Client: The target is an acylphosphatase from Alphaproteobacteria: MSETRRVFRITVRGRVQGVGFRAFVAREAGRLALAGWARNCDDGAVEIVAAGPQGALQALVEAARRGPPAGRVDDLRAEETNEAALVERRGDLEF

The starting nanobody, numbered sequentially along its chain, is: QWQLVESGGGLVQAGGSLRLSCTASGFTISNFAAGWYRQTAGNEREWVAWIAIDGVAYYADSVKGRFTISRDNAKNTVYLQMNSLKPEDTAVYYCAAVRATRGRGPNLEYWGQGTPVTVSS

Backbone model:
Amino acid sequence: MSETRRVFRITVRGRVQGVGFRAFVAREAGRLALAGWARNCDDGAVEIVAAGPQGALQALVEAARRGPPAGRVDDLRAEETNEAALVERRGDLEF
Amino acid sequence: QWQLVESGGGLVQAGGSLRLSCTASGFTISNFAAGWYRQTAGNEREWVAWIAIDGVAYYADSVKGRFTISRDNAKNTVYLQMNSLKPEDTAVYYCAAVRATRGRGPNLEYWGQGTPVTVSS
């Protein structure tokens, strides 16, 4: 039996700050059993780093693309990274 | 102590259907998110479907519209209904159940041993 914990960095742009985006992500991550954090970036983006099984991570990406009702996602980039991303910054909202 | 057991795999002709079951023992699956993965020889495990703790389902693009994941918490079981099967769906199918642990530690996760599915043309 092998298990592979993966880490994704997800960057979301659009009307994504001040609309409950980070809280939305934290709720979705909890439902999906993911650990990580989300923060507001100075350039207006939301950055998410999440760790867990690949299927749960793909589901989080799909949820983030939809976003909360008050938001509008214009662009989303997701890339696989490593465990160092989890600790490279303290997120505004940890989950 | 804990166990996830997949069943329902087998040989089926293209266009056919199969229903896979994944039953937990030794723990209560209702506290876990769960999903299905598949693997062919020489390749990495591919995610197929995921179902959240509250029952909302997610799918890989390759199976959307053909596969349905569901859970029956009373039977401690997660299902994968596979319709309109294609030869490229041939793989060993694995069930996984995952729950976040307290703190920053890794998630608690369980995997089954796999059930083979062969789709003939």

Consultant: Every structure and outcome here reflects a computed picture of the interface, with nothing measured at the bench.

Client: What does Asn107→Leu do in the binder's CDR3?

Consultant: It is a large predicted loss. Asn107 hydrogen-bonds to the backbone of target Ala33, and leucine's side chain cannot. Losing that polar anchor may be the cause, although the variant has no reliable placement to inspect. The starting design remains the current lead.

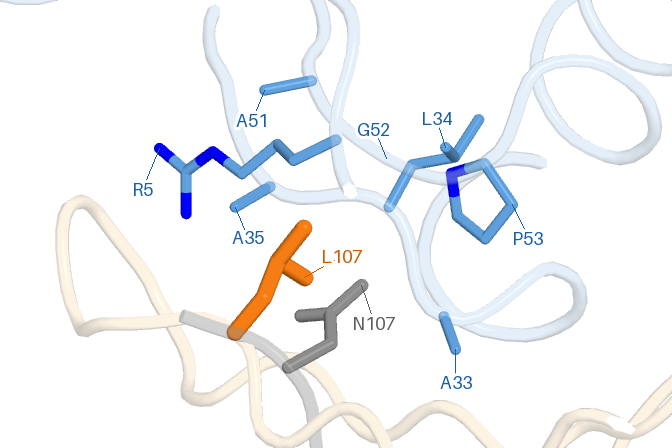
Asn107→Leu near target Ala33, Gly52 and Pro53, with the old side chain gray, the new one orange and target residues blue. Dashes in these pictures mark polar contacts in a single prediction; some don't hold up in repeat predictions, and the text doesn't count them.

Client: And Glu109→Leu, further along that loop?

Consultant: That ranks lower. Glu109 only grazes target Glu3, so removing its negative charge might look attractive. Yet the leucine variant cannot be placed with confidence, and so faint a contact does not explain why.

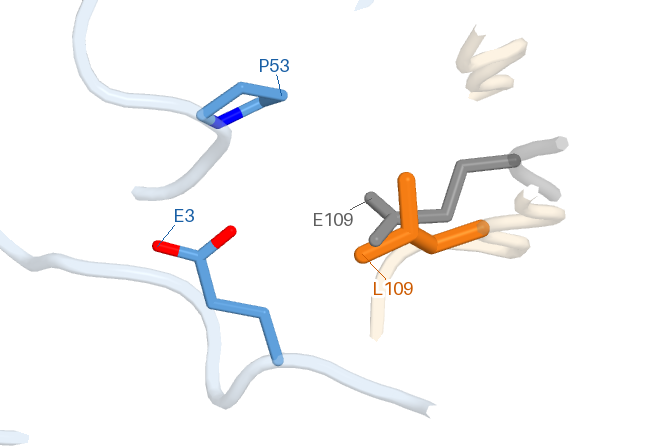
Glu109→Leu beside target Glu3 and Pro53.

Client: How about Val56→Thr/Gly105→Ser?

Consultant: The pair is expected to hurt. Val56 in CDR2 rests against target Arg31, while Gly105 in CDR3 brushes target Arg5. The new arrangement is uncertain. Threonine may be too polar for the hydrocarbon stretch of Arg31, or serine may restrict the loop.

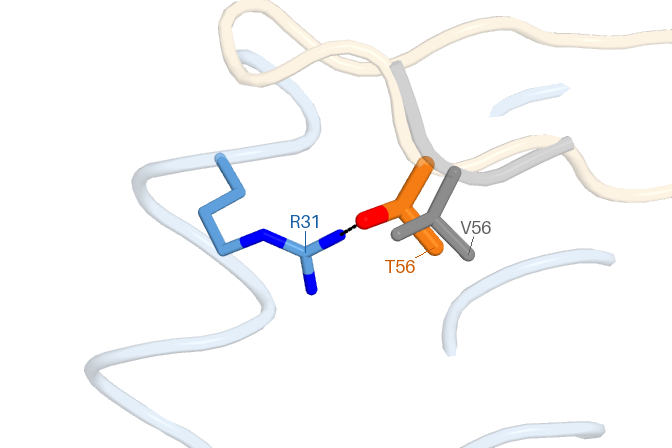
Val56→Thr next to target Arg31.

Client: What happens with Tyr59→Ala in CDR2?

Consultant: The ranking is essentially unchanged. Neither side chain keeps a steady contact with the target, so the ring seems dispensable. A salt bridge appears elsewhere, between binder Arg104 and target Glu94, but the replacement is not carried forward.

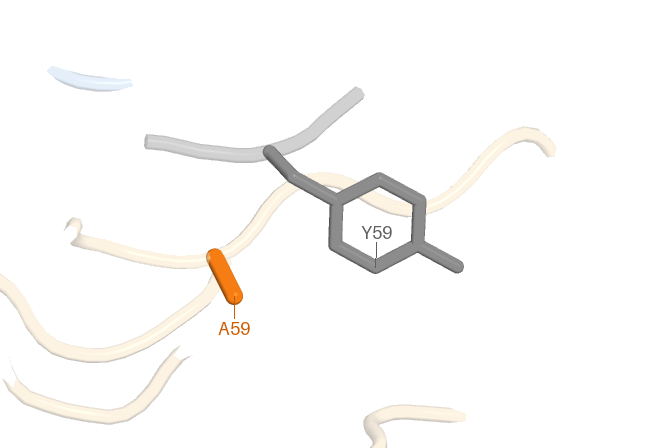
Tyr59→Ala, with no target residue close enough to draw.

Client: And Tyr59→Phe at the same spot?

Consultant: This is expected to reduce affinity. Tyr59 has no lasting target contact, and the phenylalanine variant has no dependable pose. Losing the hydroxyl is not a sufficient reason, because alanine lacks it too, so the result stays unexplained.

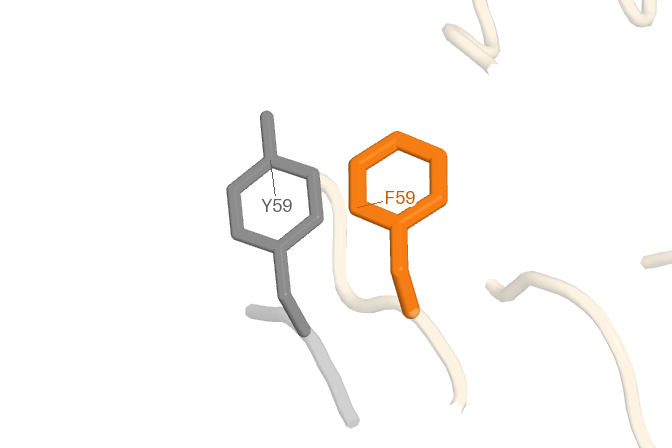
Tyr59→Phe, with no target residue in drawing range.

Client: What about Tyr59→Lys/Glu109→Leu?

Consultant: It ranks far below the current lead, with no trustworthy docking. Glu109→Leu alone costs less, which suggests that lysine adds harm in this combination. The old contacts, amounting to a light touch between Glu109 and target Glu3, offer no mechanism.

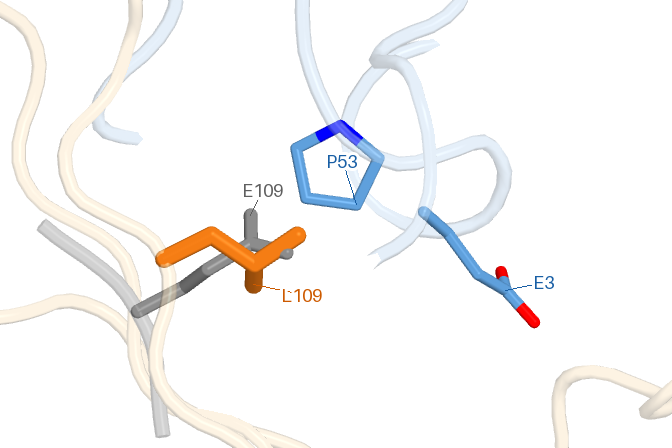
Glu109→Leu, from the paired variant, near target Glu3 and Pro53.

Client: How does Ile53→Glu/Glu109→His fare?

Consultant: It is predicted to destabilize the complex. Ile53 in CDR2 shares a backbone-to-backbone hydrogen bond with target Arg31, and Glu109 skims target Glu3. Glutamate could in principle keep a backbone bond, but the new geometry is unresolved, and neither replacement can be singled out.

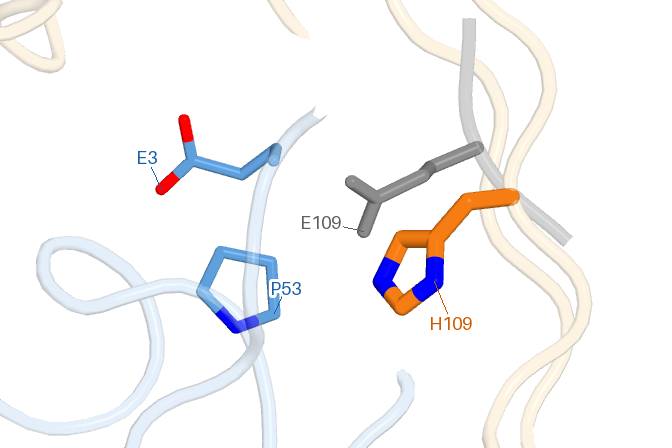
Glu109→His alongside target Glu3 and Pro53.

Client: And Tyr58→Ile/Arg99→Tyr?

Consultant: A predicted loss, so the starting design stays. Tyr58 in CDR2 hydrogen-bonds to target Arg31 and lies against target Leu32 and Ala59, whereas Arg99 in CDR3 scarcely reaches target Ala33. Isolating a cause is impossible with both changed and the pose unclear, though isoleucine's lack of a ring and hydroxyl is a plausible one.

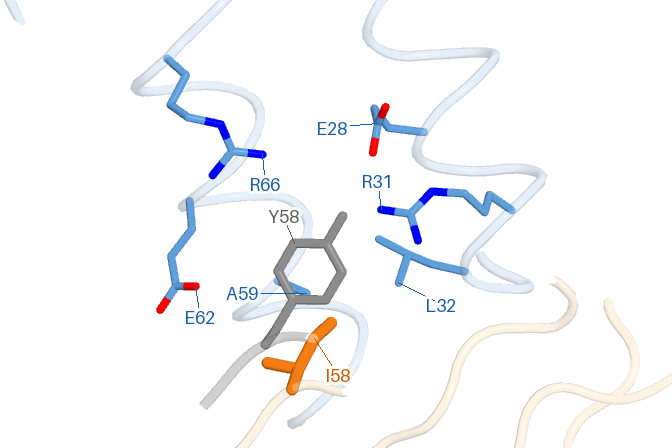
Tyr58→Ile among target Glu28, Arg31, Leu32 and Ala59.

Client: What does Trp50→Tyr/Asn107→Tyr give?

Consultant: A predicted gain, and it becomes the current lead. In CDR2, Trp50 covers target Pro53, Gly55 and Ala56. Tyr50 keeps Pro53 and Ala56 and adds a hydrogen bond to the backbone of target Leu32. Tyr107 gives up asparagine's bond to target Ala33, but bonds to target Thr4 and spreads over Ser2, Arg5, Gly52 and Pro53.

Tyrosine offers both a broad face and a polar tip, which may be why it fits at 107 where leucine does not. The credit still belongs to the pair.

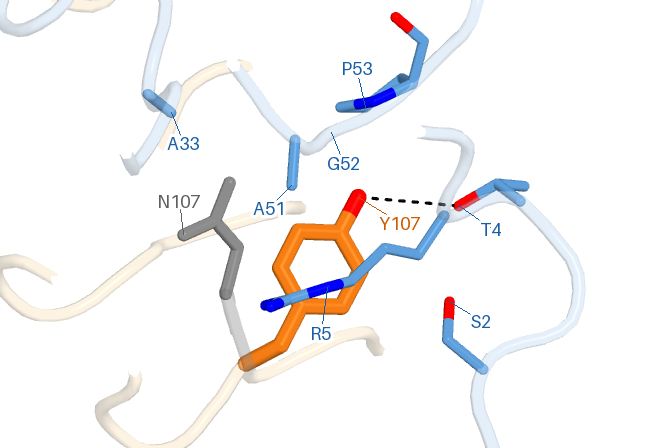
Asn107→Tyr amid target Ser2, Thr4, Arg5, Gly52 and Pro53.

Client: From there, what about Ala52→Glu/Arg102→Leu?

Consultant: That is expected to hurt badly. Ala52 in CDR2 sits at the edge of target Arg31 and Leu32, and Arg102 in CDR3 leans on target Phe95. No convincing complex emerges afterward. Glutamate may be too bulky despite the nearby positive charge, or leucine may lack arginine's reach.

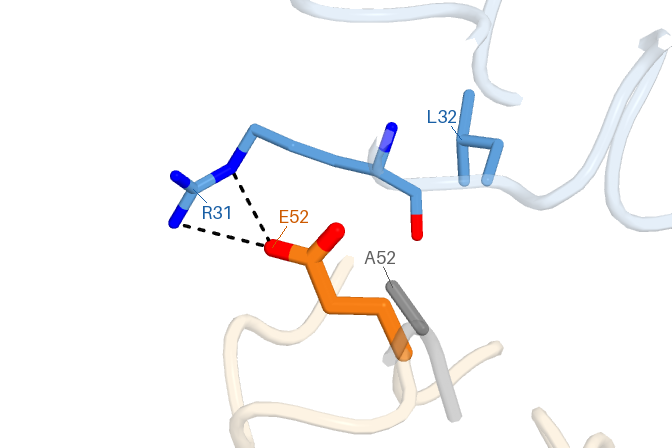
Ala52→Glu facing target Arg31 and Leu32.

Client: And Tyr50→Gly/Arg99→His?

Consultant: It ranks much lower and cannot be positioned reliably. Glycine removes the ring that meets target Pro53 and Ala56, along with the hydroxyl available to the Leu32 backbone. Arg99 only brushes target Ala33, so I suspect position 50, though histidine may contribute.

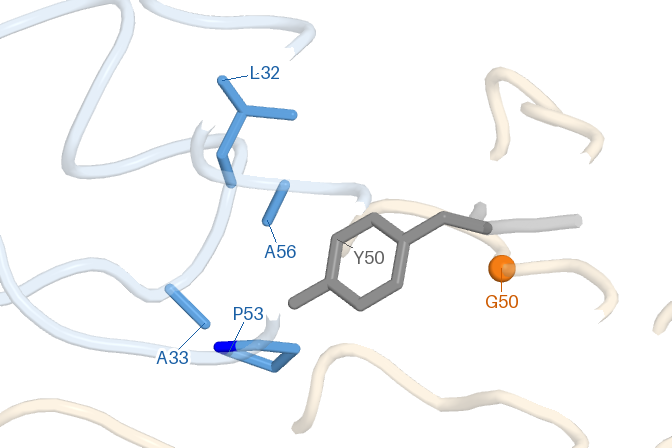
Tyr50→Gly near target Leu32, Pro53 and Ala56.

Client: What does Ala33→His do in the binder's CDR1?

Consultant: It is expected to enhance affinity and joins the current lead. The alanine lightly touches target Leu32 and Ala33, and histidine adds only a graze of Arg31. However, the pose shifts. Binder framework residue Trp47 trades target Gly55 for Ala59 and Glu62. Binder Tyr50 gains target Ala59 while losing Pro53 and its bond to the Leu32 backbone. The benefit probably comes from this reseating against the target's helix.

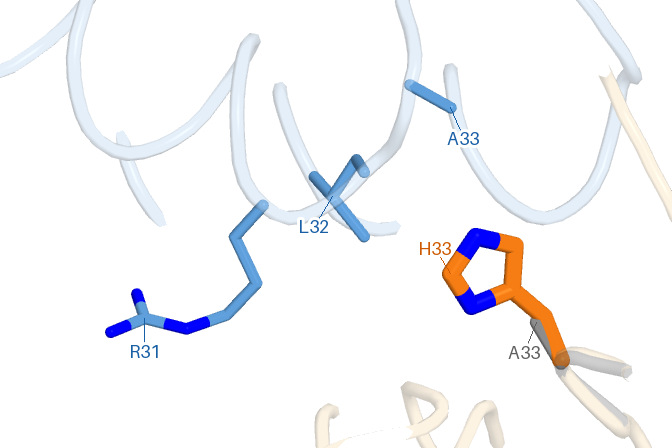
Ala33→His near target Arg31, Leu32 and Ala33, with the old binder laid onto the new pose.

Client: How about Gly105→Phe?

Consultant: The predicted loss is large. Neither residue holds a steady target contact, but binder Tyr107 loses its backbone hydrogen bond with target Glu3. A like-charge approach between binder Arg104 and target Arg5 also disappears, evidently without compensating. This points to an indirect effect on the loop's shape, and the current lead keeps glycine.

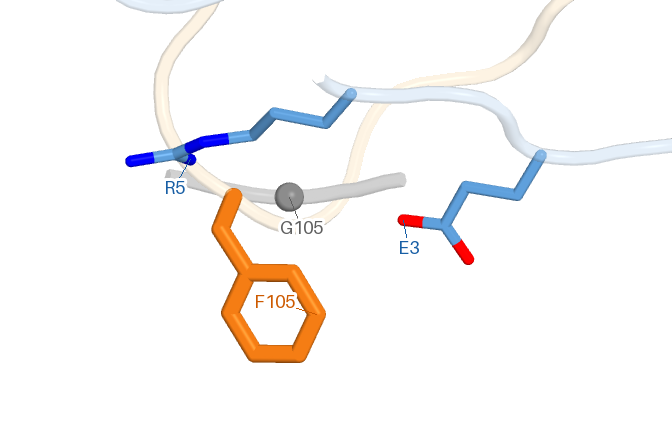
Gly105→Phe with target Glu3 and Arg5.

Client: And Gly105→Phe/Pro106→Arg?

Consultant: Together they are predicted to stabilize the complex, and both are carried forward. Phe105 now brushes target Arg5, and Arg106 adds target Thr4 to proline's faint contacts with Ser2 and Glu3. Binder Arg104 exchanges its like-charge approach to target Arg5 for a backbone hydrogen bond and settles against target Ala33, while binder His33 meets target Leu32. In return, binder Gly103 loses its bond to target Arg5, and Tyr107 its packing against target Glu3.

Since Phe105 alone ranks far lower, replacing proline makes the difference here, perhaps by freeing the backbone to accommodate the ring. What Arg106 would do by itself is unknown.

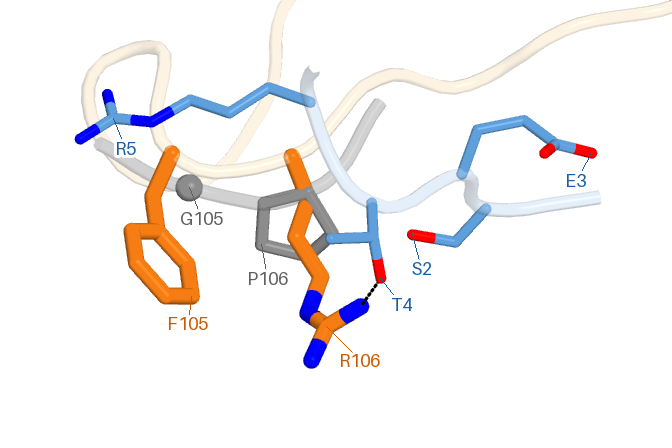
Gly105→Phe/Pro106→Arg beside target Ser2, Glu3, Thr4 and Arg5.

Client: What happens with Tyr50→Phe/Tyr58→Asp?

Consultant: It is expected to reduce affinity sharply. Tyr50 lies across target Leu32, Gly55, Ala56 and Ala59. Tyr58 shares Leu32 and Ala59 and, in the current lead, hydrogen-bonds to target Glu28. The variant's placement is doubtful, but aspartate would bring negative charge to a greasy patch flanked by glutamates. The hydroxyl missing at 50 could matter too.

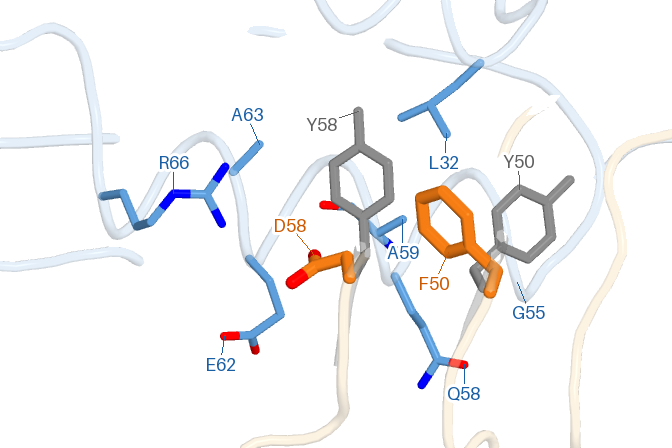
Tyr50→Phe/Tyr58→Asp laid onto the earlier design's pose, near target Leu32, Gly55, Ala59 and Glu62.

Client: And Asp54→Glu/Arg104→Lys?

Consultant: A large predicted loss, although both charges are preserved. Asp54 in CDR2 nestles against target Arg31 in a salt bridge. Arg104 bonds through its backbone to target Arg5, rests on target Ala33 and Ala35, and hydrogen-bonds to the Leu34 backbone. With no credible new pose, I can only infer that geometry matters: glutamate is longer, and lysine lacks arginine's flat, hydrogen-bonding head.

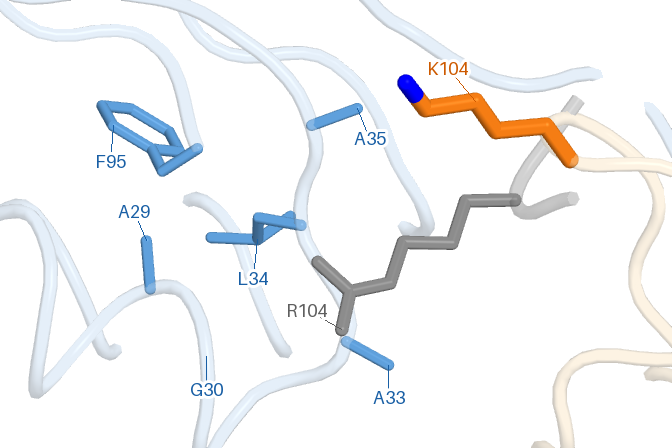
Arg104→Lys near target Ala33, Leu34 and Ala35.

Client: Which design comes out best overall?

Consultant: The one carrying Ala33→His/Trp50→Tyr/Gly105→Phe/Pro106→Arg/Asn107→Tyr. It ranks far higher than the start, with moderate confidence in its predicted interface.

Its sequence is: QWQLVESGGGLVQAGGSLRLSCTASGFTISNFHAGWYRQTAGNEREWVAYIAIDGVAYYADSVKGRFTISRDNAKNTVYLQMNSLKPEDTAVYYCAAVRATRGRFRYLEYWGQGTPVTVSS

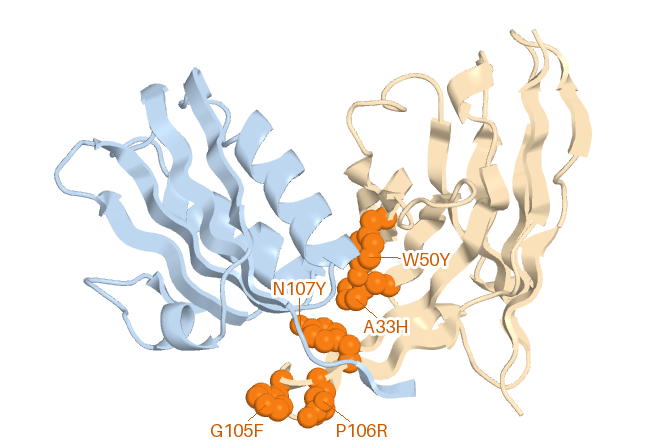
The whole final complex, with the target pale blue, the binder pale orange and side chains that differ from the start as orange spheres.

Client: So what does this target want from a binder?

Consultant: The predictions favor aromatic side chains over its helices. Binder Trp47 covers target Gln58, Ala59 and Glu62, while Tyr50 and Tyr58 share target Leu32 and Ala59, with Tyr58 also bonding to Glu28. Binder His33 appears to help seat that face. Around target Arg31, the favored design keeps compact binder residues: Ala52, Val56 and the acidic Asp54. Framework Lys64 adds a salt bridge to target Glu62.

In CDR3, they favor residues that both pack and hydrogen-bond: Arg104 along target Ala33 to Ala35, and Tyr107 between the target's N-terminal segment and Pro53, which binder Val98 also meets. Phe105 is favored only alongside Arg106.

They argue against leucine at binder positions 107 or 109 and phenylalanine at 59. On the weaker evidence of paired replacements, they also discourage stripping the rings from 50 or 58, putting glutamate at 52, and assuming that the same charge is enough at 54 and 104.